# Substitutions in an antibody Fv against thiosulfate:glutathione sulfurtransferase

Target, thiosulfate:glutathione sulfurtransferase: MAGAPTVSLPELRSLLASGRARLFDVRSREEAAAGTIPGALNIPVSELESALQMEPAAFQALYSAEKPKLEDEHLVFFCQMGKRGLQATQLARSLGYTGARNYAGAYREWLEKES

Starting Fv, with heavy (H:) and light (L:) chains each numbered sequentially: VH: EVQLVESGGGLVQPGGSLRLSCAASGFTFSNFIMNWVRQAPGKGLEWVGEILIEALGYTTHYAESVKGRFTISRDDSKNSLYLQMNSLKTEDTAVYYCARLEPPLLPGAKTDYDTNPWGQGTTVTVSS VL: DIVMTQTPLSLSVTPGQPASISCKSSQSLLQGNGKYVLNWVLQKPGQSPQRLIYEGTKRSSGVPDRFSGSGSGTDFTLKISRVEAEDVGVYYCMQSIDTTTFGQGTKLEIK

All structures and outcomes here are computed predictions, and none comes from an experiment.

## Step 1: H:Leu105 and L:Asp98

The first variant combines H:leucine 105 to tyrosine with L:aspartate 98 to phenylalanine. It ranks far lower than the starting design, which remains the current lead.

In CDR-H3, H:Leu105 rests against Leu86 and Gln87 on a target helix. In CDR-L3, L:Asp98 touches target Gln80 and Met81, forms a salt bridge with Arg84, and hydrogen-bonds through its backbone to Lys83. The variant has no reliable modelled placement. Losing the charge pair or adding bulky rings could be responsible, and the two substitutions cannot be judged separately.

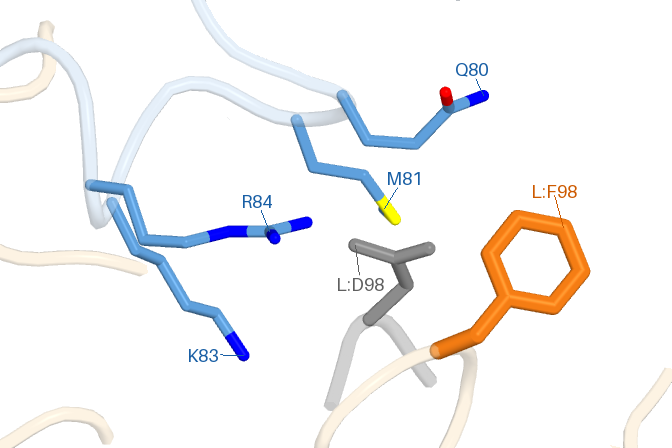
L:aspartate 98 (gray) to phenylalanine (orange), with the variant overlaid on the earlier pose and target Gln80, Met81, Lys83 and Arg84 in blue. Throughout, dashed lines are the polar contacts of just the one model drawn; a bond that most other predictions lack is treated as absent in the text.

## Step 2: H:Glu102

Changing H:glutamate 102 to glutamine in CDR-H3 leaves predicted binding essentially unchanged, and the current lead stays.

Glutamine keeps roughly the shape of glutamate without its charge, so the salt bridge to target Lys83 fades to a marginal contact. That lysine also pairs with H:Glu50, which may explain why one acidic partner can be spared.

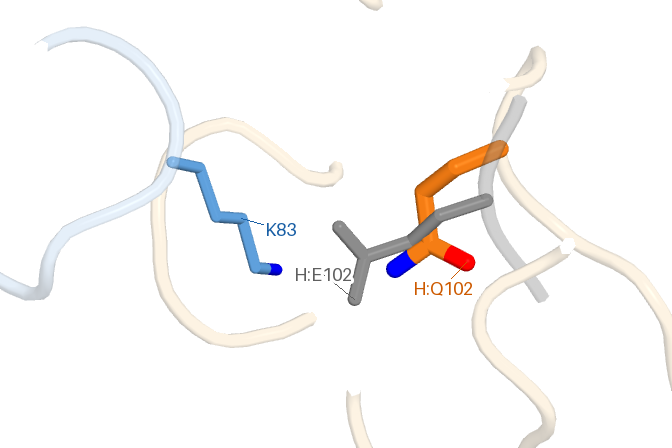
H:glutamate 102 to glutamine, beside target Lys83.

## Step 3: H:Leu56

In CDR-H2, H:leucine 56 to methionine is predicted to be tolerated, with no clear gain, and is not adopted.

The more flexible methionine keeps leucine's contact with target Leu86 and also reaches Gly82. Elsewhere, H:Glu102 settles against target Lys83 and H:Leu106 against Gly3. Either nonpolar side chain appears adequate here, and extra contacts do not by themselves raise a design's rank.

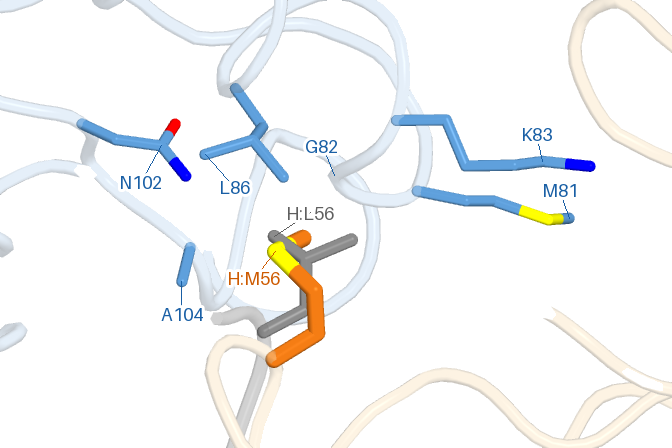
H:leucine 56 to methionine, among target residues including Gly82, Lys83 and Leu86.

## Step 4: L:Gly32

With L:glycine 32 to proline in CDR-L1, the design ranks about level with the current lead, so glycine stays.

Glycine only grazes target Val45 and Ser46, whereas the proline ring lies against Val45 and Gln87. The added H:Glu102 and H:Leu106 contacts of step 3 appear again. Proline offers more surface and restricts the backbone, but the contacts do not explain why this brings no benefit.

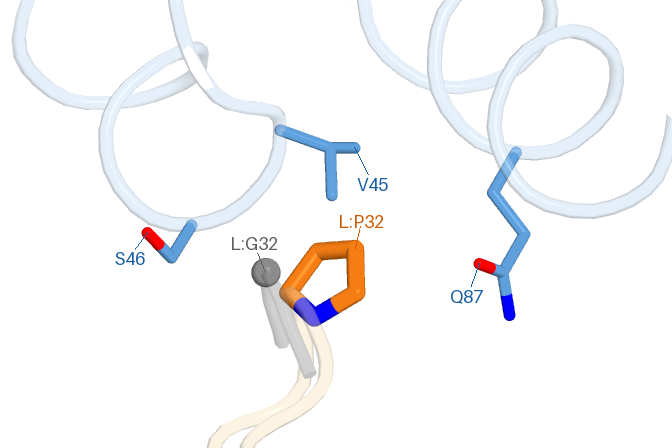
L:glycine 32 to proline near target Val45, Ser46 and Gln87, with the old binder overlaid on the new pose.

## Step 5: H:Leu106 and L:Asp98

This step pairs H:leucine 106 to phenylalanine with L:aspartate 98 to arginine. The variant is expected to be a much weaker binder and is dropped.

In the current lead, H:Leu106 of CDR-H3 touches target Met1 and Leu86. The variant cannot be placed with confidence, so its contacts are unknown. Arginine would remove the like-charge pairing of L:Asp98 with target Glu31, but would also put a positive charge beside Lys83 and Arg84. Steps 1 and 5 both remove this aspartate, which suggests that it matters, although neither isolates it.

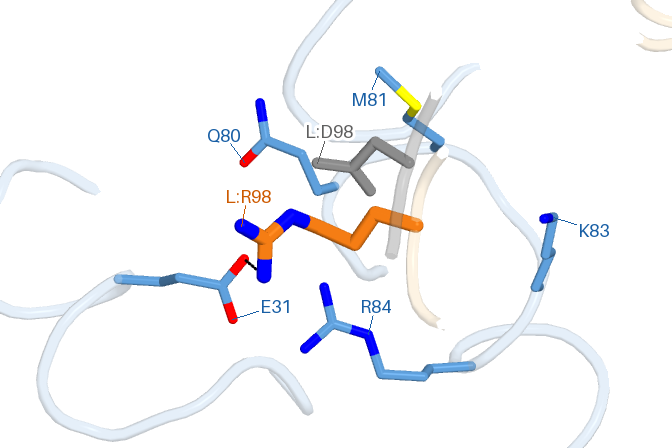
L:aspartate 98 to arginine, with target Glu31, Gln80, Met81, Lys83 and Arg84.

## Step 6: H:Ala55 and H:Pro107

This step pairs H:alanine 55 to asparagine with H:proline 107 to isoleucine. The variant is predicted to bind far better and becomes the current lead.

In CDR-H2, alanine only brushes target Gly3 and Ala4, while asparagine hydrogen-bonds to the Ala4 backbone. In CDR-H3, isoleucine keeps proline's contact with target Gln90 and adds a hydrogen bond to it from its own backbone. The H:Leu105 backbone now bonds to Gln90 as well.

Proline lacks a backbone NH, so replacing it supplies a donor and may let the loop adjust. Both substitutions have a plausible benefit, and this step cannot divide the credit.

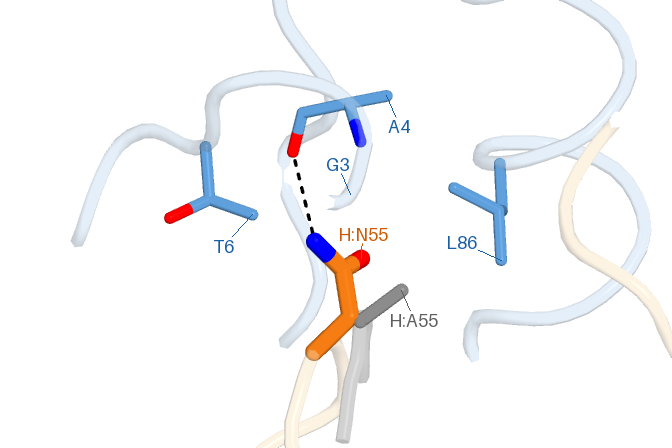
H:alanine 55 to asparagine, with target Gly3, Ala4, Thr6 and Leu86.

## Step 7: H:Asn55 and H:Leu56

After H:asparagine 55 to threonine and H:leucine 56 to phenylalanine, predicted binding is sharply reduced. Neither is kept.

Threonine loses the bond to target Ala4 and only skims Met1 and Gly3. H:Leu56 fits against target Gly82, Leu86 and Ala104 in the current lead, but phenylalanine retains just Leu86. The effects reach CDR-H3, where H:Leu106 leaves target Leu86 and H:Ile107 loses its hydrogen bond to Gln90. A shorter polar residue beside a larger ring may disturb how both loops sit.

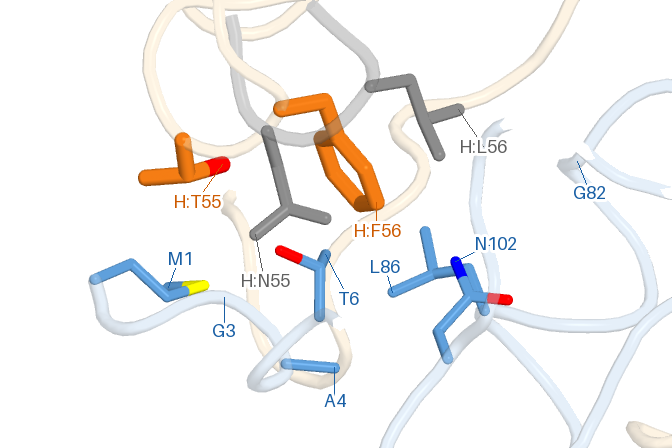
H:asparagine 55 to threonine and H:leucine 56 to phenylalanine, near target Met1, Gly3, Ala4, Gly82 and Leu86.

## Step 8: H:Ile53 and H:Asn55

Two CDR-H2 substitutions come together, H:isoleucine 53 to leucine and H:asparagine 55 to aspartate. The design ranks lower and is set aside.

H:Ile53 has only a glancing contact with target Leu86, and leucine makes no consistent contact. Aspartate touches target Gly3 and bonds to its backbone instead of Ala4's. Meanwhile, H:Leu105 gains contact with target Gln87 but loses its bond to Gln90. Asparagine's amide can both donate and accept hydrogen bonds, whereas a carboxylate only accepts. That may explain the shift, though H:Leu53 could contribute.

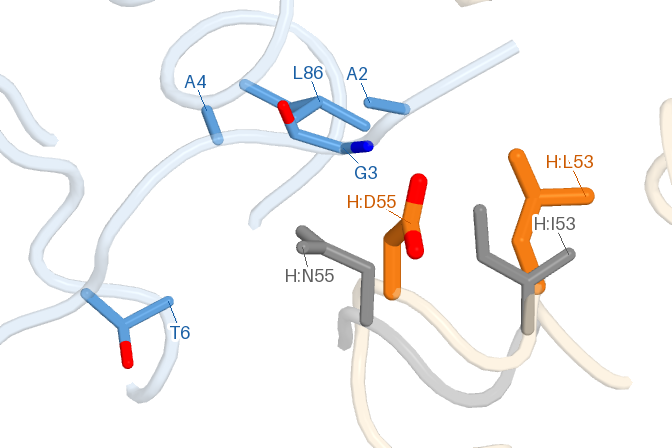
H:isoleucine 53 to leucine and H:asparagine 55 to aspartate, near target Gly3, Ala4 and Leu86.

## Step 9: H:Glu50

On its own, H:glutamate 50 to glutamine in CDR-H2 is predicted to be advantageous. It joins H:Asn55 and H:Ile107 in the current lead.

The salt bridge to target Lys83 gives way to a faint contact, so the contacts alone do not account for the gain. One possibility is that stripping water from a second carboxylate costs more than it returns while H:Glu102 already pairs with the lysine. The two glutamates do not seem equivalent, since the same substitution at H:Glu102 brings no gain in step 2.

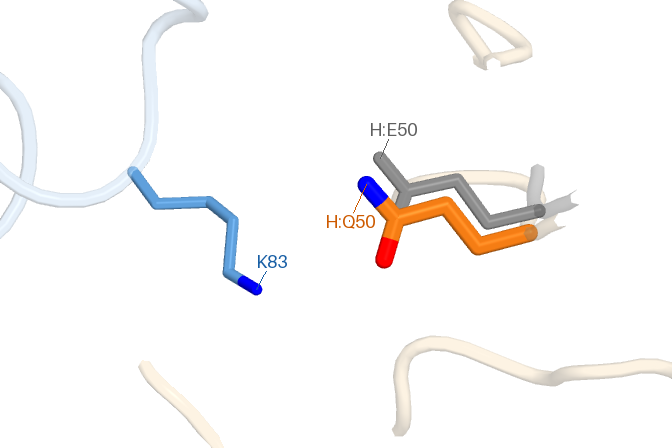
H:glutamate 50 to glutamine, beside target Lys83.

## Step 10: H:Gln50 and H:Asn55

Here H:glutamine 50 to glutamate and H:asparagine 55 to alanine restore two starting residues. The variant is predicted to bind much worse, and the current lead stands.

The salt bridge to target Lys83 returns, but the bond to Ala4 disappears, leaving alanine just within reach of Gly3 and Thr6. H:Leu56 also loses contact with Lys83. The drop is larger than the gain in step 9, which suggests that H:Asn55 contributes in its own right, even with H:Ile107 present.

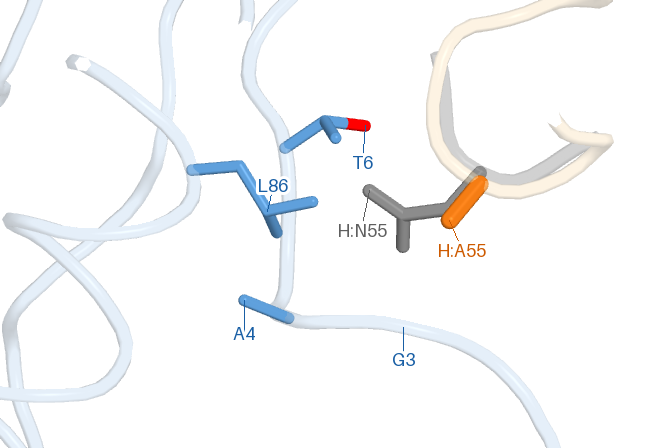
H:asparagine 55 to alanine, with target Gly3, Ala4, Thr6 and Leu86.

## Step 11: H:Leu52

The CDR-H2 substitution H:leucine 52 to asparagine is predicted to be damaging, so leucine is retained.

Leucine lies against target Lys83, whereas asparagine makes only a slight contact with Met81. Framework residue H:His61 also loses its hydrogen bond to target Arg108. Lysine has a long hydrocarbon stem below its charged tip, and a nonpolar neighbour probably covers that stem better than a small amide does.

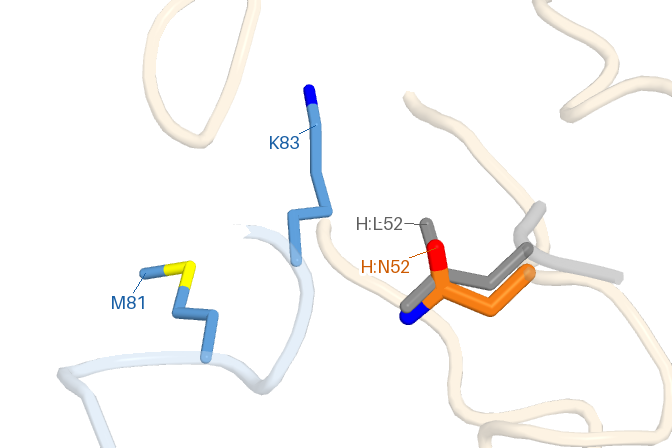
H:leucine 52 to asparagine, near target Met81 and Lys83.

## Step 12: H:Gly57 and L:Gln31

Combining H:glycine 57 to glutamate with L:glutamine 31 to aspartate gives a design that ranks lower. It is not carried forward.

Neither residue at H:57, in CDR-H2, consistently meets the target. In CDR-L1, aspartate preserves glutamine's hydrogen bond to target Gln87 and adds close contact with it. These contacts leave the decline unexplained, although lost glycine flexibility or added negative charge could play a part.

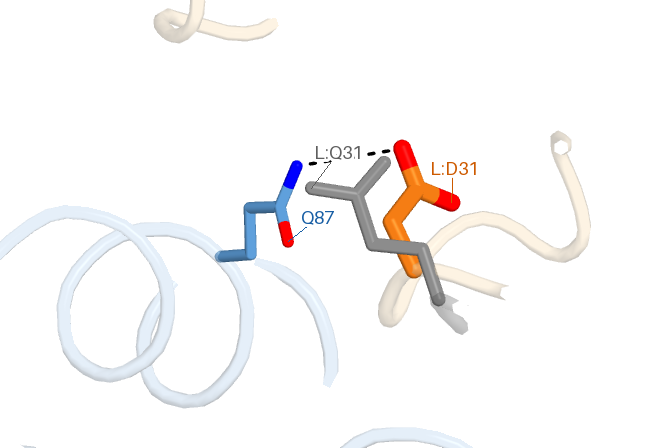
L:glutamine 31 to aspartate, beside target Gln87.

## Step 13: H:Ile33

With H:isoleucine 33 to valine in CDR-H1, predicted binding is about the same, and the current lead keeps isoleucine.

Valine is one carbon smaller and gives up most of the contact with target Lys83, which H:Leu56 also leaves. In exchange, H:Gln50 hydrogen-bonds to that lysine and L:Gln31 meets target Arg84. These small gains and losses may cancel.

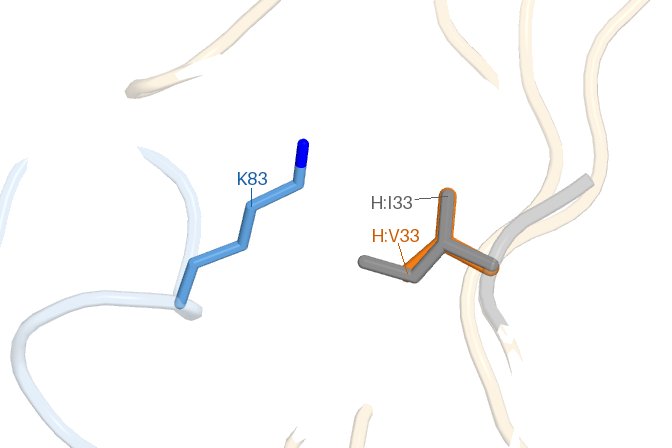
H:isoleucine 33 to valine, beside target Lys83.

## Step 14: L:Gln31 and L:Ile97

The light chain receives L:glutamine 31 to tyrosine and L:isoleucine 97 to lysine. The result is expected to be a weaker binder and is discarded.

Tyrosine lies against target Arg84 and Gln87 but lacks glutamine's hydrogen bond to Gln87. In CDR-L3, lysine replaces a nonpolar contact with Arg84 by a nearby positive charge. Repulsion and the lost bond are both plausible costs, and a new contact between H:Leu56 and target Ala104 apparently does not offset them.

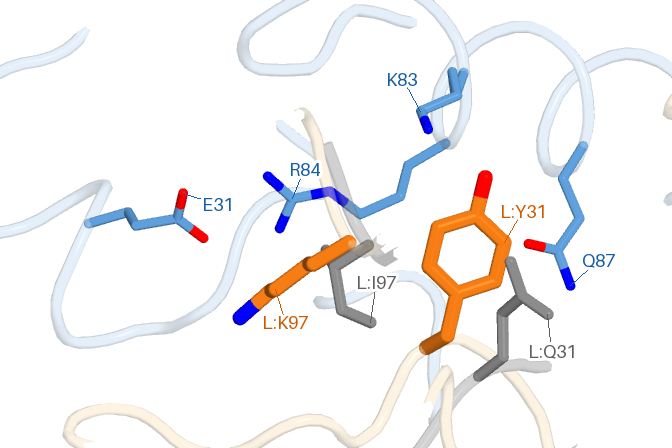
L:glutamine 31 to tyrosine and L:isoleucine 97 to lysine, with target Glu31, Lys83, Arg84 and Gln87.

## Step 15: H:Leu106 and L:Ser96

Together, H:leucine 106 to tyrosine and L:serine 96 to tryptophan are predicted to be tolerated. The variant ranks alongside the current lead without replacing it.

Tyrosine trades target Leu86 for Met1. Other contacts also form at the target's N terminus, where H:Asn31 and H:Ile53 meet Ala2 and H:Asn55 meets Gly3. In CDR-L3, tryptophan keeps serine's hydrogen bond to target Lys83. That bond comes from the binder's backbone, which probably explains how it survives so large a change of side chain.

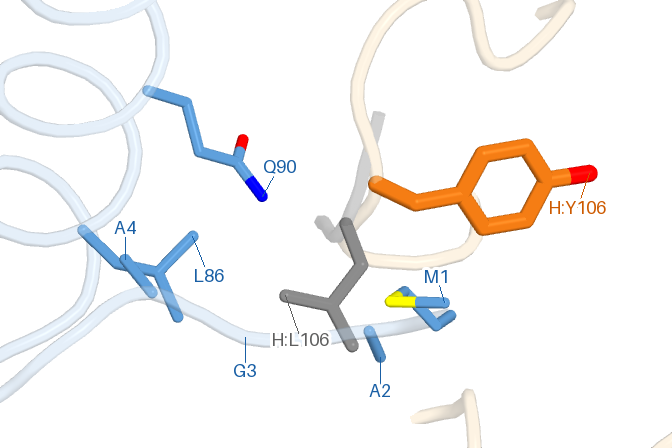
H:leucine 106 to tyrosine, near target Met1, Ala2, Gly3, Leu86 and Gln90.

## The final design and what the target favors

The best design is the one from step 9, which ranks far higher than the start. It carries H:glutamate 50 to glutamine, H:alanine 55 to asparagine and H:proline 107 to isoleucine, and its interface is predicted with confidence.

Final sequence: VH: EVQLVESGGGLVQPGGSLRLSCAASGFTFSNFIMNWVRQAPGKGLEWVGQILIENLGYTTHYAESVKGRFTISRDDSKNSLYLQMNSLKTEDTAVYYCARLEPPLLIGAKTDYDTNPWGQGTTVTVSS VL: DIVMTQTPLSLSVTPGQPASISCKSSQSLLQGNGKYVLNWVLQKPGQSPQRLIYEGTKRSSGVPDRFSGSGSGTDFTLKISRVEAEDVGVYYCMQSIDTTTFGQGTKLEIK

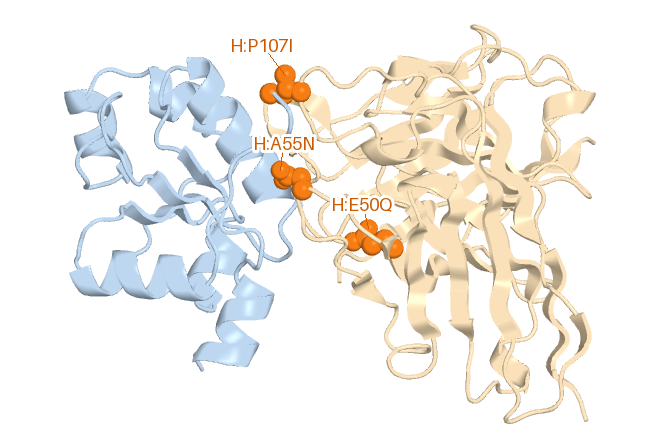
The whole final complex, with the target pale blue, the binder pale orange and the side chains that differ from the start as orange spheres.

The predictions favor a binder that surrounds target Lys83 with aliphatic side chains, here H:Ile33, H:Leu52, H:Leu56 and H:Leu105. They prefer neutral glutamine at H:50 while H:Glu102 supplies the salt bridge. Leucines at H:56, H:105 and H:106 cover target Leu86, while H:His61 and L:Thr99 meet Met81.

They also favor specific hydrogen bonds: asparagine at H:55 for the target's Ala4 backbone, a CDR-H3 backbone that reaches Gln90, as it does with H:Ile107, and probably glutamine at L:31 for Gln87. Target Arg84 appears well served by acidic L:Asp98 beside nonpolar L:Ile97.

The clearest substitution to avoid is asparagine at H:52. On the less direct evidence of paired substitutions, the predictions also disfavor removing the acid at L:98, placing positive charge next to target Arg84, replacing H:Asn55, and introducing aromatic rings at H:56 or H:105.